User: The target is a ubiquitin-like domain-containing protein from Pristionchus.

Target sequence: MDQLQSSDGVTVKLVLVCGKSASFLFPSTSTAGEITEAVHVDWPSEWEDEKVENSSMLKLIYHGRFLHGSVSLQTLGFEAGSATAMHLVTRESLPQPDSKEKQSNRKQRRCCNCCSLS

Starting nanobody, numbered sequentially along the chain: EVQLVESGGGLVRAGGSLRLSCAASLRSSKLRIRVMGWFRQDPGKEREFVAAIFWFFDSASYPDSVKGRFTISKDNARNAVYLQMNNLKPEDTAVYYCAVRLPHVTVPGEYDYWGQGTQVTVSS

Here is the predicted structure of the unmutated complex.
């Protein structure tokens, strides 16, 4: 029996580039940065091949655009009881000591080919 | 894998207060609480959301029907939540259930484990 009367938070289905997905529950006041941090802390075991070193390497895409880390679900118009879907992607968001060329083989071994997200 | 024990229900006059408690016993040190909450239900009716607290975010959520009257709080060390119910009304009479969400829930809108419930009766 489905939960009939839940208004405890916003349900966000996160979809990886490889097509794996999982649903998470967040307060409407959560920001994109808090969401990526919470997901990193409670990383699904089914996603182990896609695990990153820290939460700053994770980005959310909503309606084809990256969300700034300070954008909240509430700002996007979501309230408790709402549901939505977003893409969760890995992206270099901090200076890296090396170029992206060295990552091609590793991305192919994790989940799917290292595809352009654009 | 989680056992929930509620306490604190009883009979109270309208306008009075009660404090409900719920302690979670986690069978494994790998289990984490994501959300703990309270629901209430009369026989033959749908279960109604009352309050929830998000463990990581330390944030509470309430429906309009109880906002300002009920307060949920948590005790991390005891894996427990409390529901302070003030200015109680006869329509708050129900069985109150504690529930918990764990990480990695694949069924939207569902709580993973439920307590047995505690009766709250508010007399006129």
């Amino acid at each position: 029996m489905d939960q009939l009367q839940s208004s405890d938070g916003v349900t966000v289905k996160l979809v990886l580039v490889c097509g794996k997905s999982a649903s998470f529950l967040f307060p409407s006041t959560s920001t994109a940065g808090e969401i990526t941090e919470a997901v990193h802390v409670d990383w699904p075991s089914e996603w182990e091949d896609e695990k990153v070193e820290n939460s700053s390497m994770l980005k959310l895409i909503y309606h084809g655009r990256f969300l700034h880390g300070s954008v909240s679900l509430q700002t996007l118009g979501f309230e408790a009881g709402s549901a939505t879907a977003m893409h969760l992607v890995t992206r270099e968001s901090l200076p890296q000591p090396d170029s992206k060329e060295k990552q091609s083989n590793r991305k192919q071994r994790r989940c799917c080919n290292c595809c352009s997200l654009s | 894998e989680v056992q929930l024990v509620e306490s604190g229900g009883g009979l109270v006059r309208a306008g009075g207060s009660l404090r409900l408690s719920c302690a979670a016993s986690l069978r494994s040190s790998k289990l984490r609480i994501r959300v703990m909450g309270w629901f209430r239900q009369d026989p033959g009716k749908e279960r109604e959301f009352v309050a929830a607290i998000f463990w990581f975010f330390d944030s509470a959520s309430y429906p309009d029907s109880v906002k300002g009257r009920f307060t949920i709080s948590k005790d991390n060390a005891r894996n427990a939540v409390y529901l302070q119910m003030n200015n109680l009304k006869p329509e708050d009479t129900a069985v109150y259930y504690c529930a918990v969400r764990l990480p990695h829930v694949t069924v939207p809108g569902e709580y993973d484990y439920w307590g047995q419930g505690t009766q709250v009766t508010v007399s006129s």

Expert: Every structure and binding outcome here comes from prediction, and none from measurement.

User: The first round is F54Y. The binder's Phe54, in CDR2, rests against target Asp8, Leu25, Phe26 and Pro27. If the starting design acquires it, which way would predicted binding move?

Expert: Sharply downward, most likely. No reliable bound arrangement emerges. Tyrosine adds only a hydroxyl, so this largely nonpolar site may lack room or a partner for it.

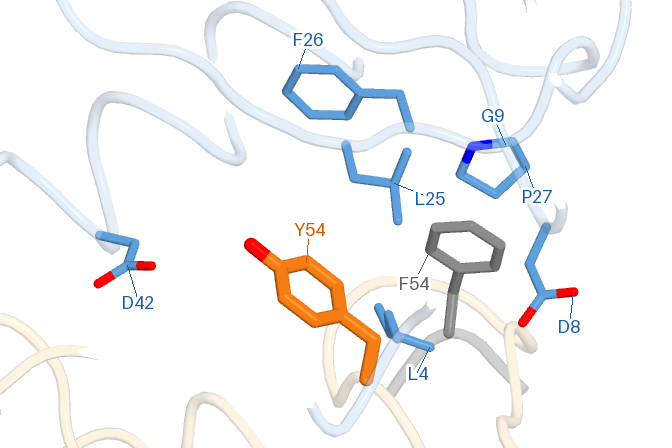
F54Y near target Asp8, Leu25, Phe26 and Pro27, with the old side chain gray, the new one orange and target residues blue. In every panel, a dashed line is a polar contact in that particular model; the discussion ignores those that don't recur across predictions.

User: Binder Pro108, in CDR3, has no consistent contact with the target. Estimate whether P108N improves, impairs or maintains binding.

Expert: It likely improves it greatly, and becomes the running best. Asn108 makes no lasting contact either, but binder Ser59 gains a hydrogen bond to target Thr29, and binder Ser61 one to the backbone of target Asp8. Binder Arg34 loses its salt bridge to target Asp42. Removing a rigid proline may let the loop settle differently.

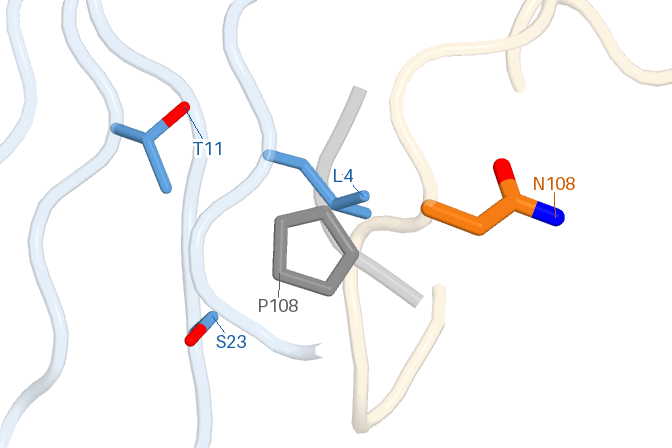
P108N with target Leu4, Thr11 and Ser23.

User: Binder Arg101, in CDR3, forms a salt bridge with target Asp8 and lies against Leu25. Does R101V weaken or strengthen the predicted association?

Expert: It weakens it greatly. Val101 does not engage the target, and binder Ser59 and Ser61 lose contacts, although binder Arg34 meets target Phe24. Valine presumably lacks both the reach and the positive charge that suit Asp8.

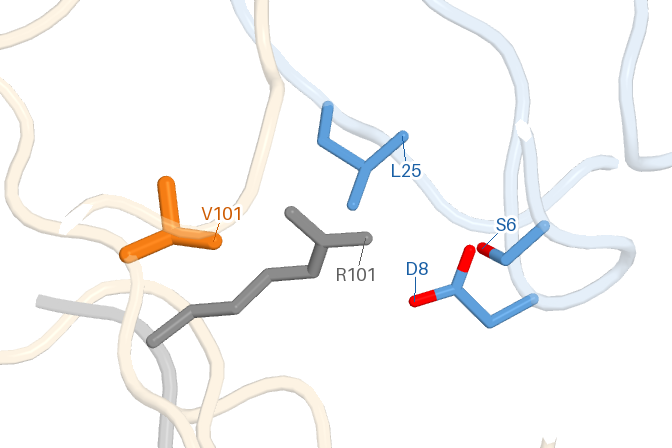
R101V with target Ser6, Asp8 and Leu25.

User: Binder Phe57, in CDR2, covers target Phe26, Pro27, Ser30 and the helix residues Glu34 and Ala38. With F57L in the running best, where would binding go?

Expert: Steeply downward, by prediction, with no dependable placement of the binder. Leucine is hydrophobic too, but may not span this patch as a flat ring does.

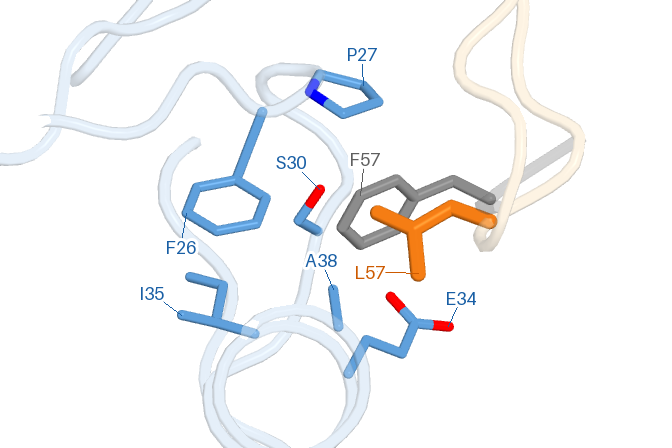
F57L with target Phe26, Pro27, Ser30, Glu34 and Ala38.

User: Binder Tyr111, in CDR3, leans on target Asp8 and hydrogen-bonds to it. What is your estimate for Y111N?

Expert: It likely impairs binding severely. The modelled complex becomes uncertain, so new contacts cannot be read. Asparagine may fit poorly beside Asp8, though this alone does not show that tyrosine is required.

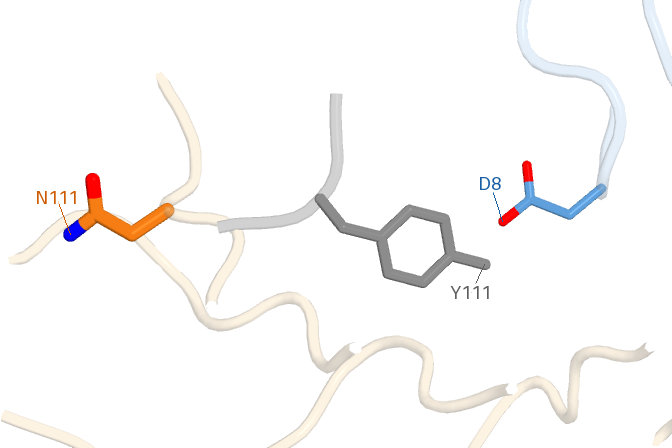
Y111N, laid onto the earlier design's pose, with target Asp8.

User: Binder Ser59, in CDR2, touches target Pro27 and hydrogen-bonds to Thr29. Does S59A weaken or strengthen the association?

Expert: It strengthens it in the prediction and joins P108N in the running best. Ala59 keeps the Pro27 contact without the hydrogen bond. A methyl group may suit the nonpolar proline ring better than a hydroxyl, which is costly to take out of water.

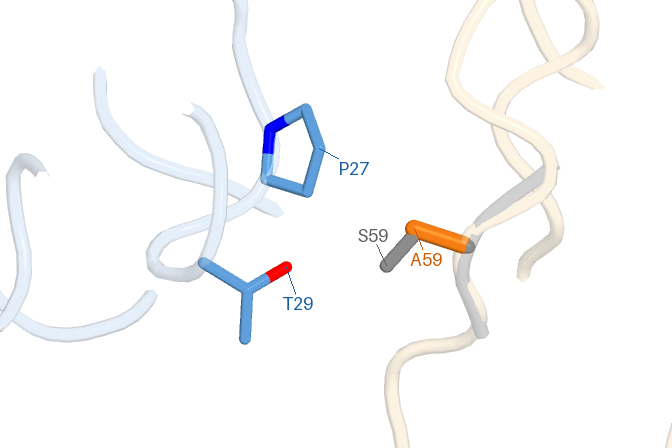
S59A with target Pro27 and Thr29.

User: Binder Val105, in CDR3, has no persistent partner on the target. Suppose the running best acquires V105I: which way would binding move?

Expert: Probably nowhere, so valine stays. Ile105 only grazes target Glu46, a charged residue that presumably offers an extra methyl group little.

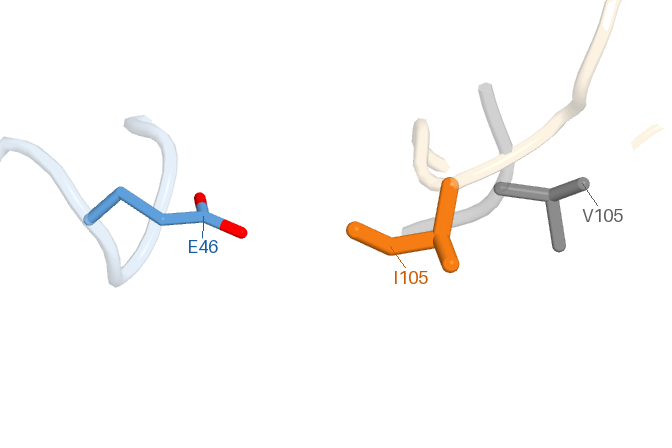
V105I with target Glu46.

User: Binder Pro103, also in CDR3, sits against target Asp42. Would P103S improve, impair or maintain binding?

Expert: It likely improves it, and is carried forward. Ser103 only brushes Asp42, but binder His104 gains a backbone-to-backbone hydrogen bond with target Leu25. Binder Arg34 now lies against Asp42 and binder Phe56 against target Val41, while binder Arg32 loses its salt bridge to Asp42. A freer loop may line up better with the target's strand.

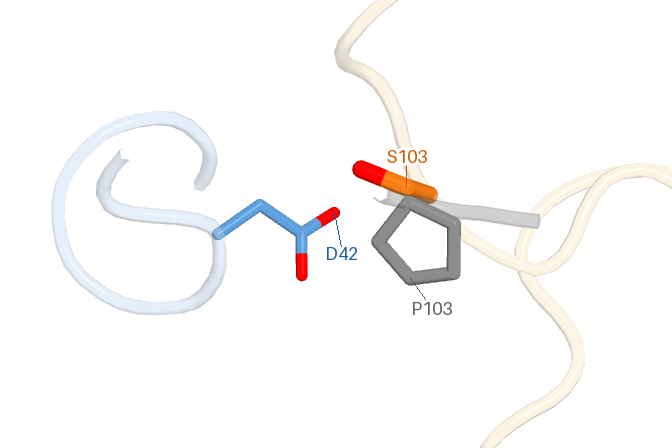
P103S with target Asp42.

User: Binder Ala52, in CDR2, makes only glancing contact with target Asp8. Is the A52Q variant's association weaker or stronger?

Expert: Far weaker, as modelled. Gln52 presses against Asp8 and hydrogen-bonds to its backbone, but binder Arg101 and Tyr111 lose their salt bridge and hydrogen bond to that residue, and binder Phe56 leaves target Val41. The longer side chain seems to crowd out better partners.

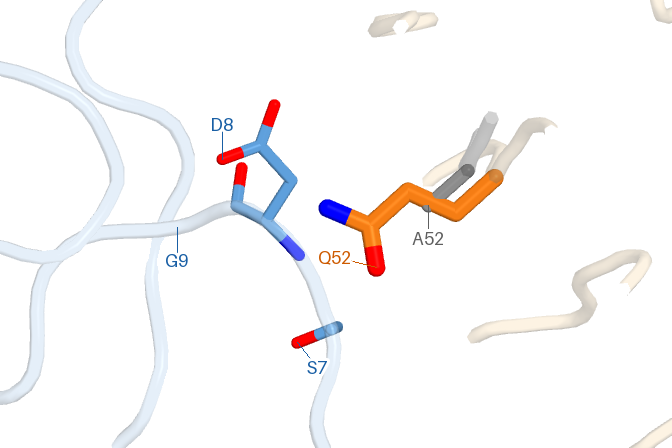
A52Q with target Ser7, Asp8 and Gly9.

User: Binder Phe54 still contacts target Asp8, Leu25, Phe26 and Pro27. If the running best takes F54I, where does binding head?

Expert: Far downward, most likely, and the binder finds no trustworthy position. Isoleucine is nonpolar, but its branched shape probably cannot replace the ring's flat face.

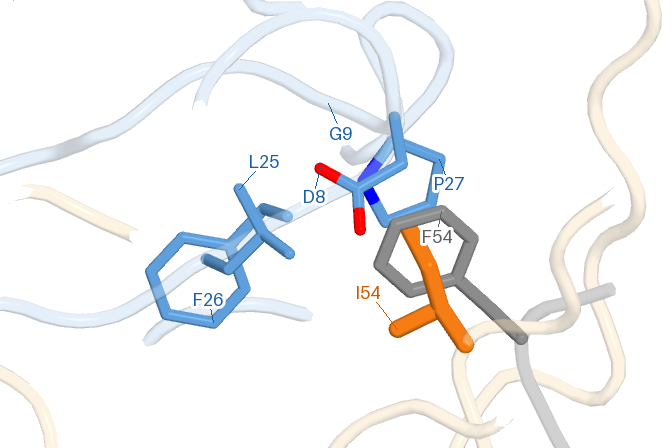
F54I with target Asp8, Leu25, Phe26 and Pro27.

User: Estimate the effect of F54L, which replaces the same ring against the same residues.

Expert: It likely impairs binding heavily, again without a convincing complex. Moving the branch farther from the backbone does not help, suggesting that shape matters here as well as hydrophobicity.

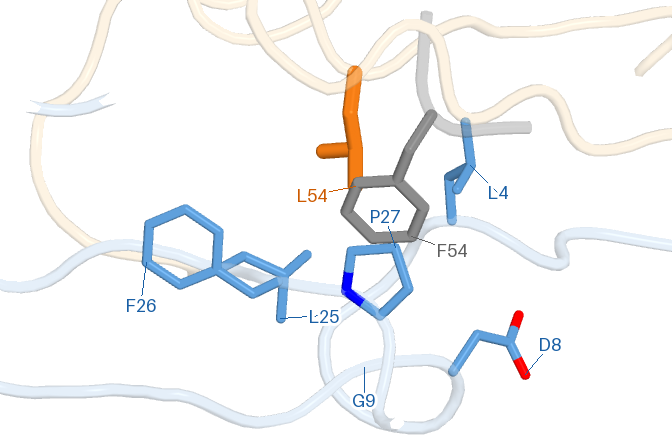
F54L with target Leu4, Asp8, Leu25, Phe26 and Pro27.

User: Binder Tyr111 retains its contact and hydrogen bond with target Asp8. Does Y111S weaken or strengthen the association?

Expert: Neither, by prediction, and tyrosine stays. Ser111 hardly reaches Asp8, but the binder's framework Phe39 now rests against it, perhaps compensating. Tyrosine is therefore replaceable here. The contacts do not explain why asparagine fares so much worse, and that comparison precedes S59A and P103S.

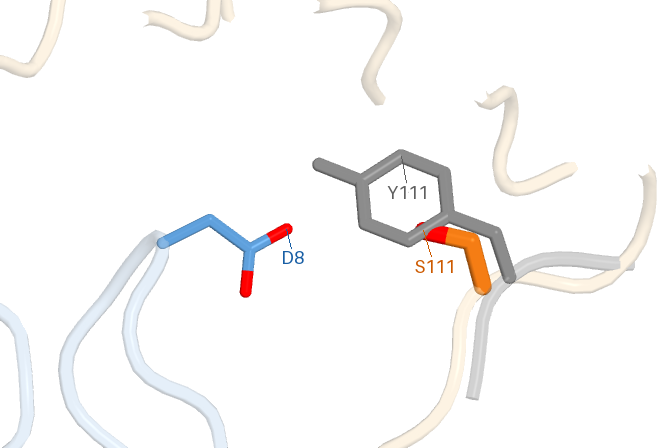
Y111S with target Asp8.

User: Binder Phe57 stretches from target Phe26, Pro27 and Ser30 to Glu34 and Ala38. Which direction would binding take with F57T?

Expert: Downward, most likely. Thr57 just skims Pro27, and neighboring binder Phe56 loses target Glu37, Ala38 and Val41. The ring at 57 may help seat both phenylalanines on the helix.

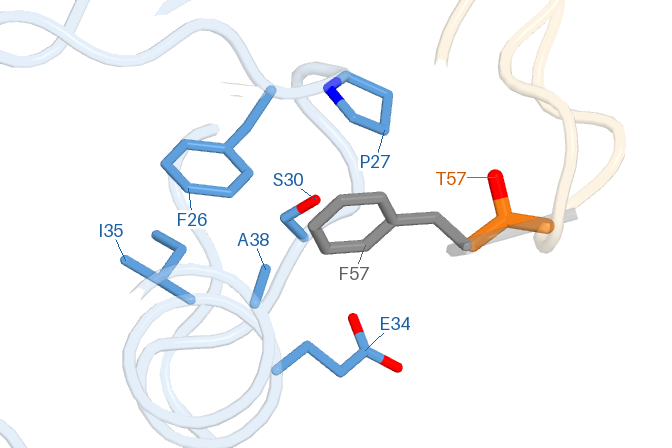
F57T with target Phe26, Pro27, Ser30, Glu34 and Ala38.

User: F54G removes the binder side chain that meets target Asp8, Leu25, Phe26 and Pro27. Does it improve, impair or maintain binding?

Expert: It likely impairs it badly. Gly54 holds no stable contact, the binder shifts, and its Phe56 comes off target Glu37, Ala38 and Val41. Together with the tyrosine, isoleucine and leucine results, this suggests a closely fitted phenylalanine anchors the interface.

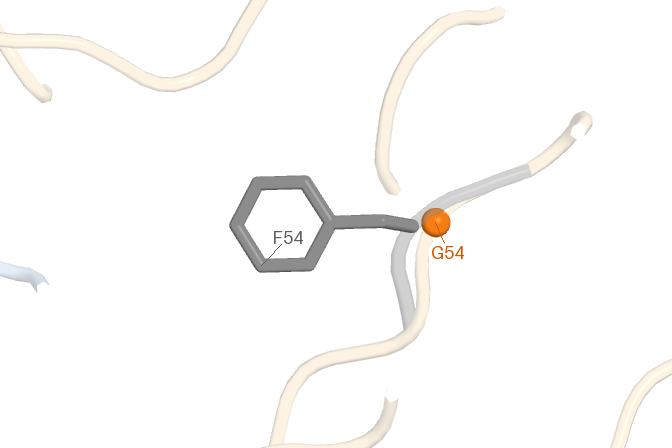
F54G, with the old binder laid onto the new pose and no target residue close enough to draw.

User: Binder Thr106, in CDR3, lies along target Ser23 and Phe24, with a backbone-to-backbone hydrogen bond to Ser23. Does T106V weaken or strengthen the association?

Expert: It is predicted to do neither, and is not kept. Val106 preserves those contacts and also reaches target Leu25. The backbone bond needs no hydroxyl, which may be why these similarly shaped residues serve equally well.

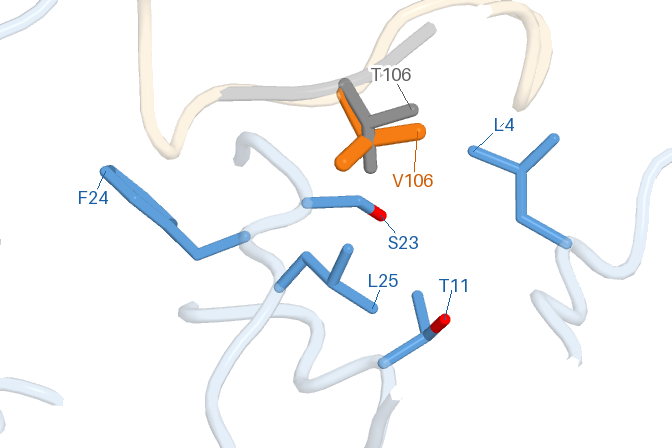
T106V with target Ser23, Phe24 and Leu25.

User: In the present running best, binder Val105 rests on target Phe24. Where would V105I move binding in this setting?

Expert: It probably stays flat, and valine remains. Ile105 keeps Phe24 and adds target Pro44, but that extra contact seems too peripheral to matter.

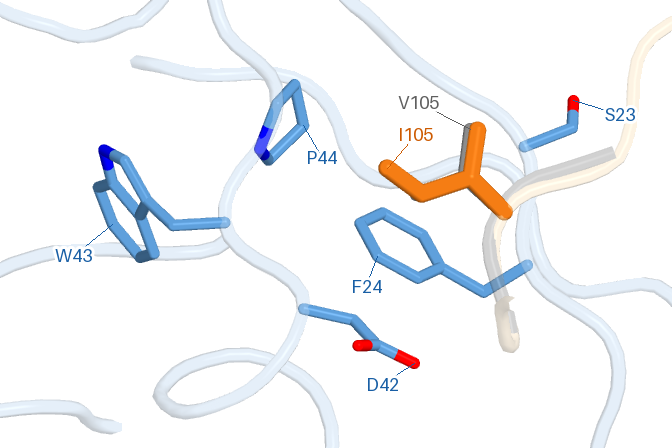
V105I with target Phe24 and Pro44.

User: Binder Phe57 still covers target Phe26, Pro27, Ser30, Glu34 and Ala38. Estimate F57L now that S59A and P103S are present.

Expert: It likely impairs binding greatly here too. Leu57 retains only Pro27 and Glu34. Binder His104 gains a hydrogen bond to the backbone of target Leu25 but loses one to Asp42. Incomplete coverage fits both leucine and threonine, though it does not explain why leucine costs more.

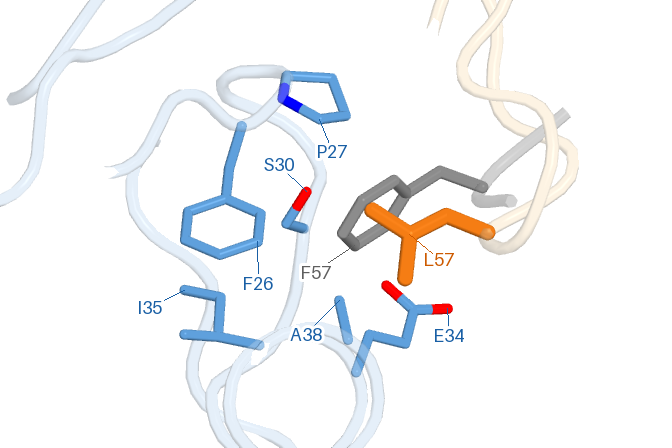
F57L with target Phe26, Pro27, Ser30, Glu34 and Ala38.

User: Binder His104, in CDR3, nestles against target Phe26, Ala38 and Asp42. Its backbone hydrogen-bonds to Leu25 and Asp42, and its side chain to Asp42. Does H104F weaken or strengthen the association?

Expert: Neither, as computed, so histidine stays. Phe104 keeps the packing and backbone bonds, while the side-chain bond disappears and binder Arg34 no longer lies against Asp42. Either ring seems to fill the site adequately.

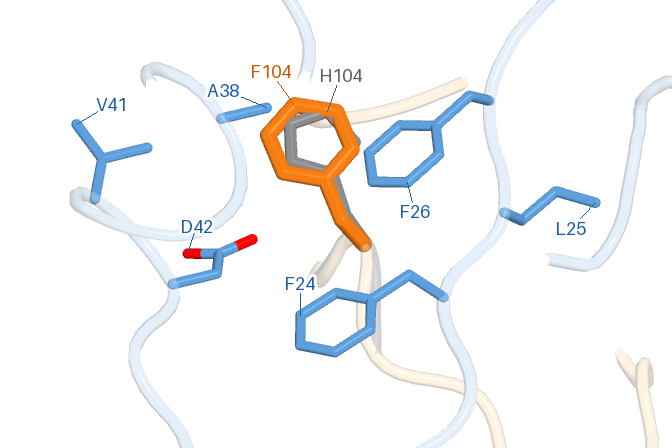
H104F with target Leu25, Phe26, Ala38 and Asp42.

User: Which design is best overall, and what does this target want from a binder?

Expert: The best is S59A+P103S+P108N, predicted to bind far better than the start, with a confidently modelled interface.

Its sequence is: EVQLVESGGGLVRAGGSLRLSCAASLRSSKLRIRVMGWFRQDPGKEREFVAAIFWFFDAASYPDSVKGRFTISKDNARNAVYLQMNNLKPEDTAVYYCAVRLSHVTVNGEYDYWGQGTQVTVSS

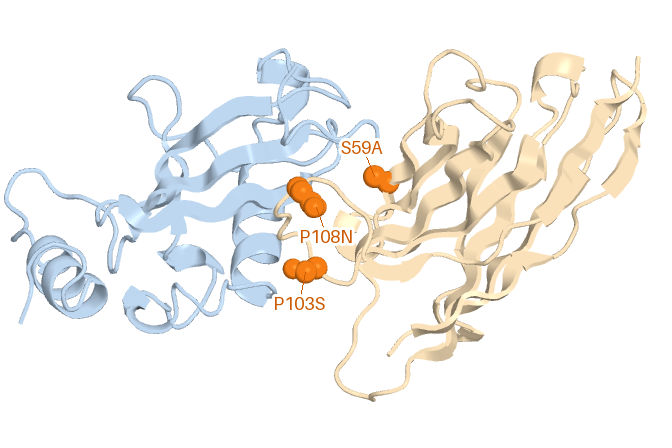
The whole final complex, with the target pale blue, the binder pale orange and side chains that differ from the start as orange spheres.

The predictions favor phenylalanine at binder positions 54 and 57, covering target Leu25, Phe26 and Pro27 and reaching the helix, where binder Phe56 also sits. Every replacement tried at 54 or 57 lowers predicted binding. Beside them, alanine at 59 suits target Pro27 better than serine.

Around target Asp8, they favor the long, positive Arg101 and a small residue at binder position 52. Binder Tyr111 and framework Phe49 also touch Asp8, and serine can stand in at 111.

In CDR3, they favor serine at 103 and asparagine at 108 over proline, with the backbone of binder residues 104 and 106 bonding to target Leu25 and Ser23. Side chains here have some latitude: histidine or phenylalanine at 104, valine or isoleucine at 105, and threonine or valine at 106.

The changes to avoid, by these predictions, are shrinking or hydroxylating the binder's Phe54, shrinking Phe57, trading Arg101 for a short neutral residue, crowding position 52 and placing asparagine at 111.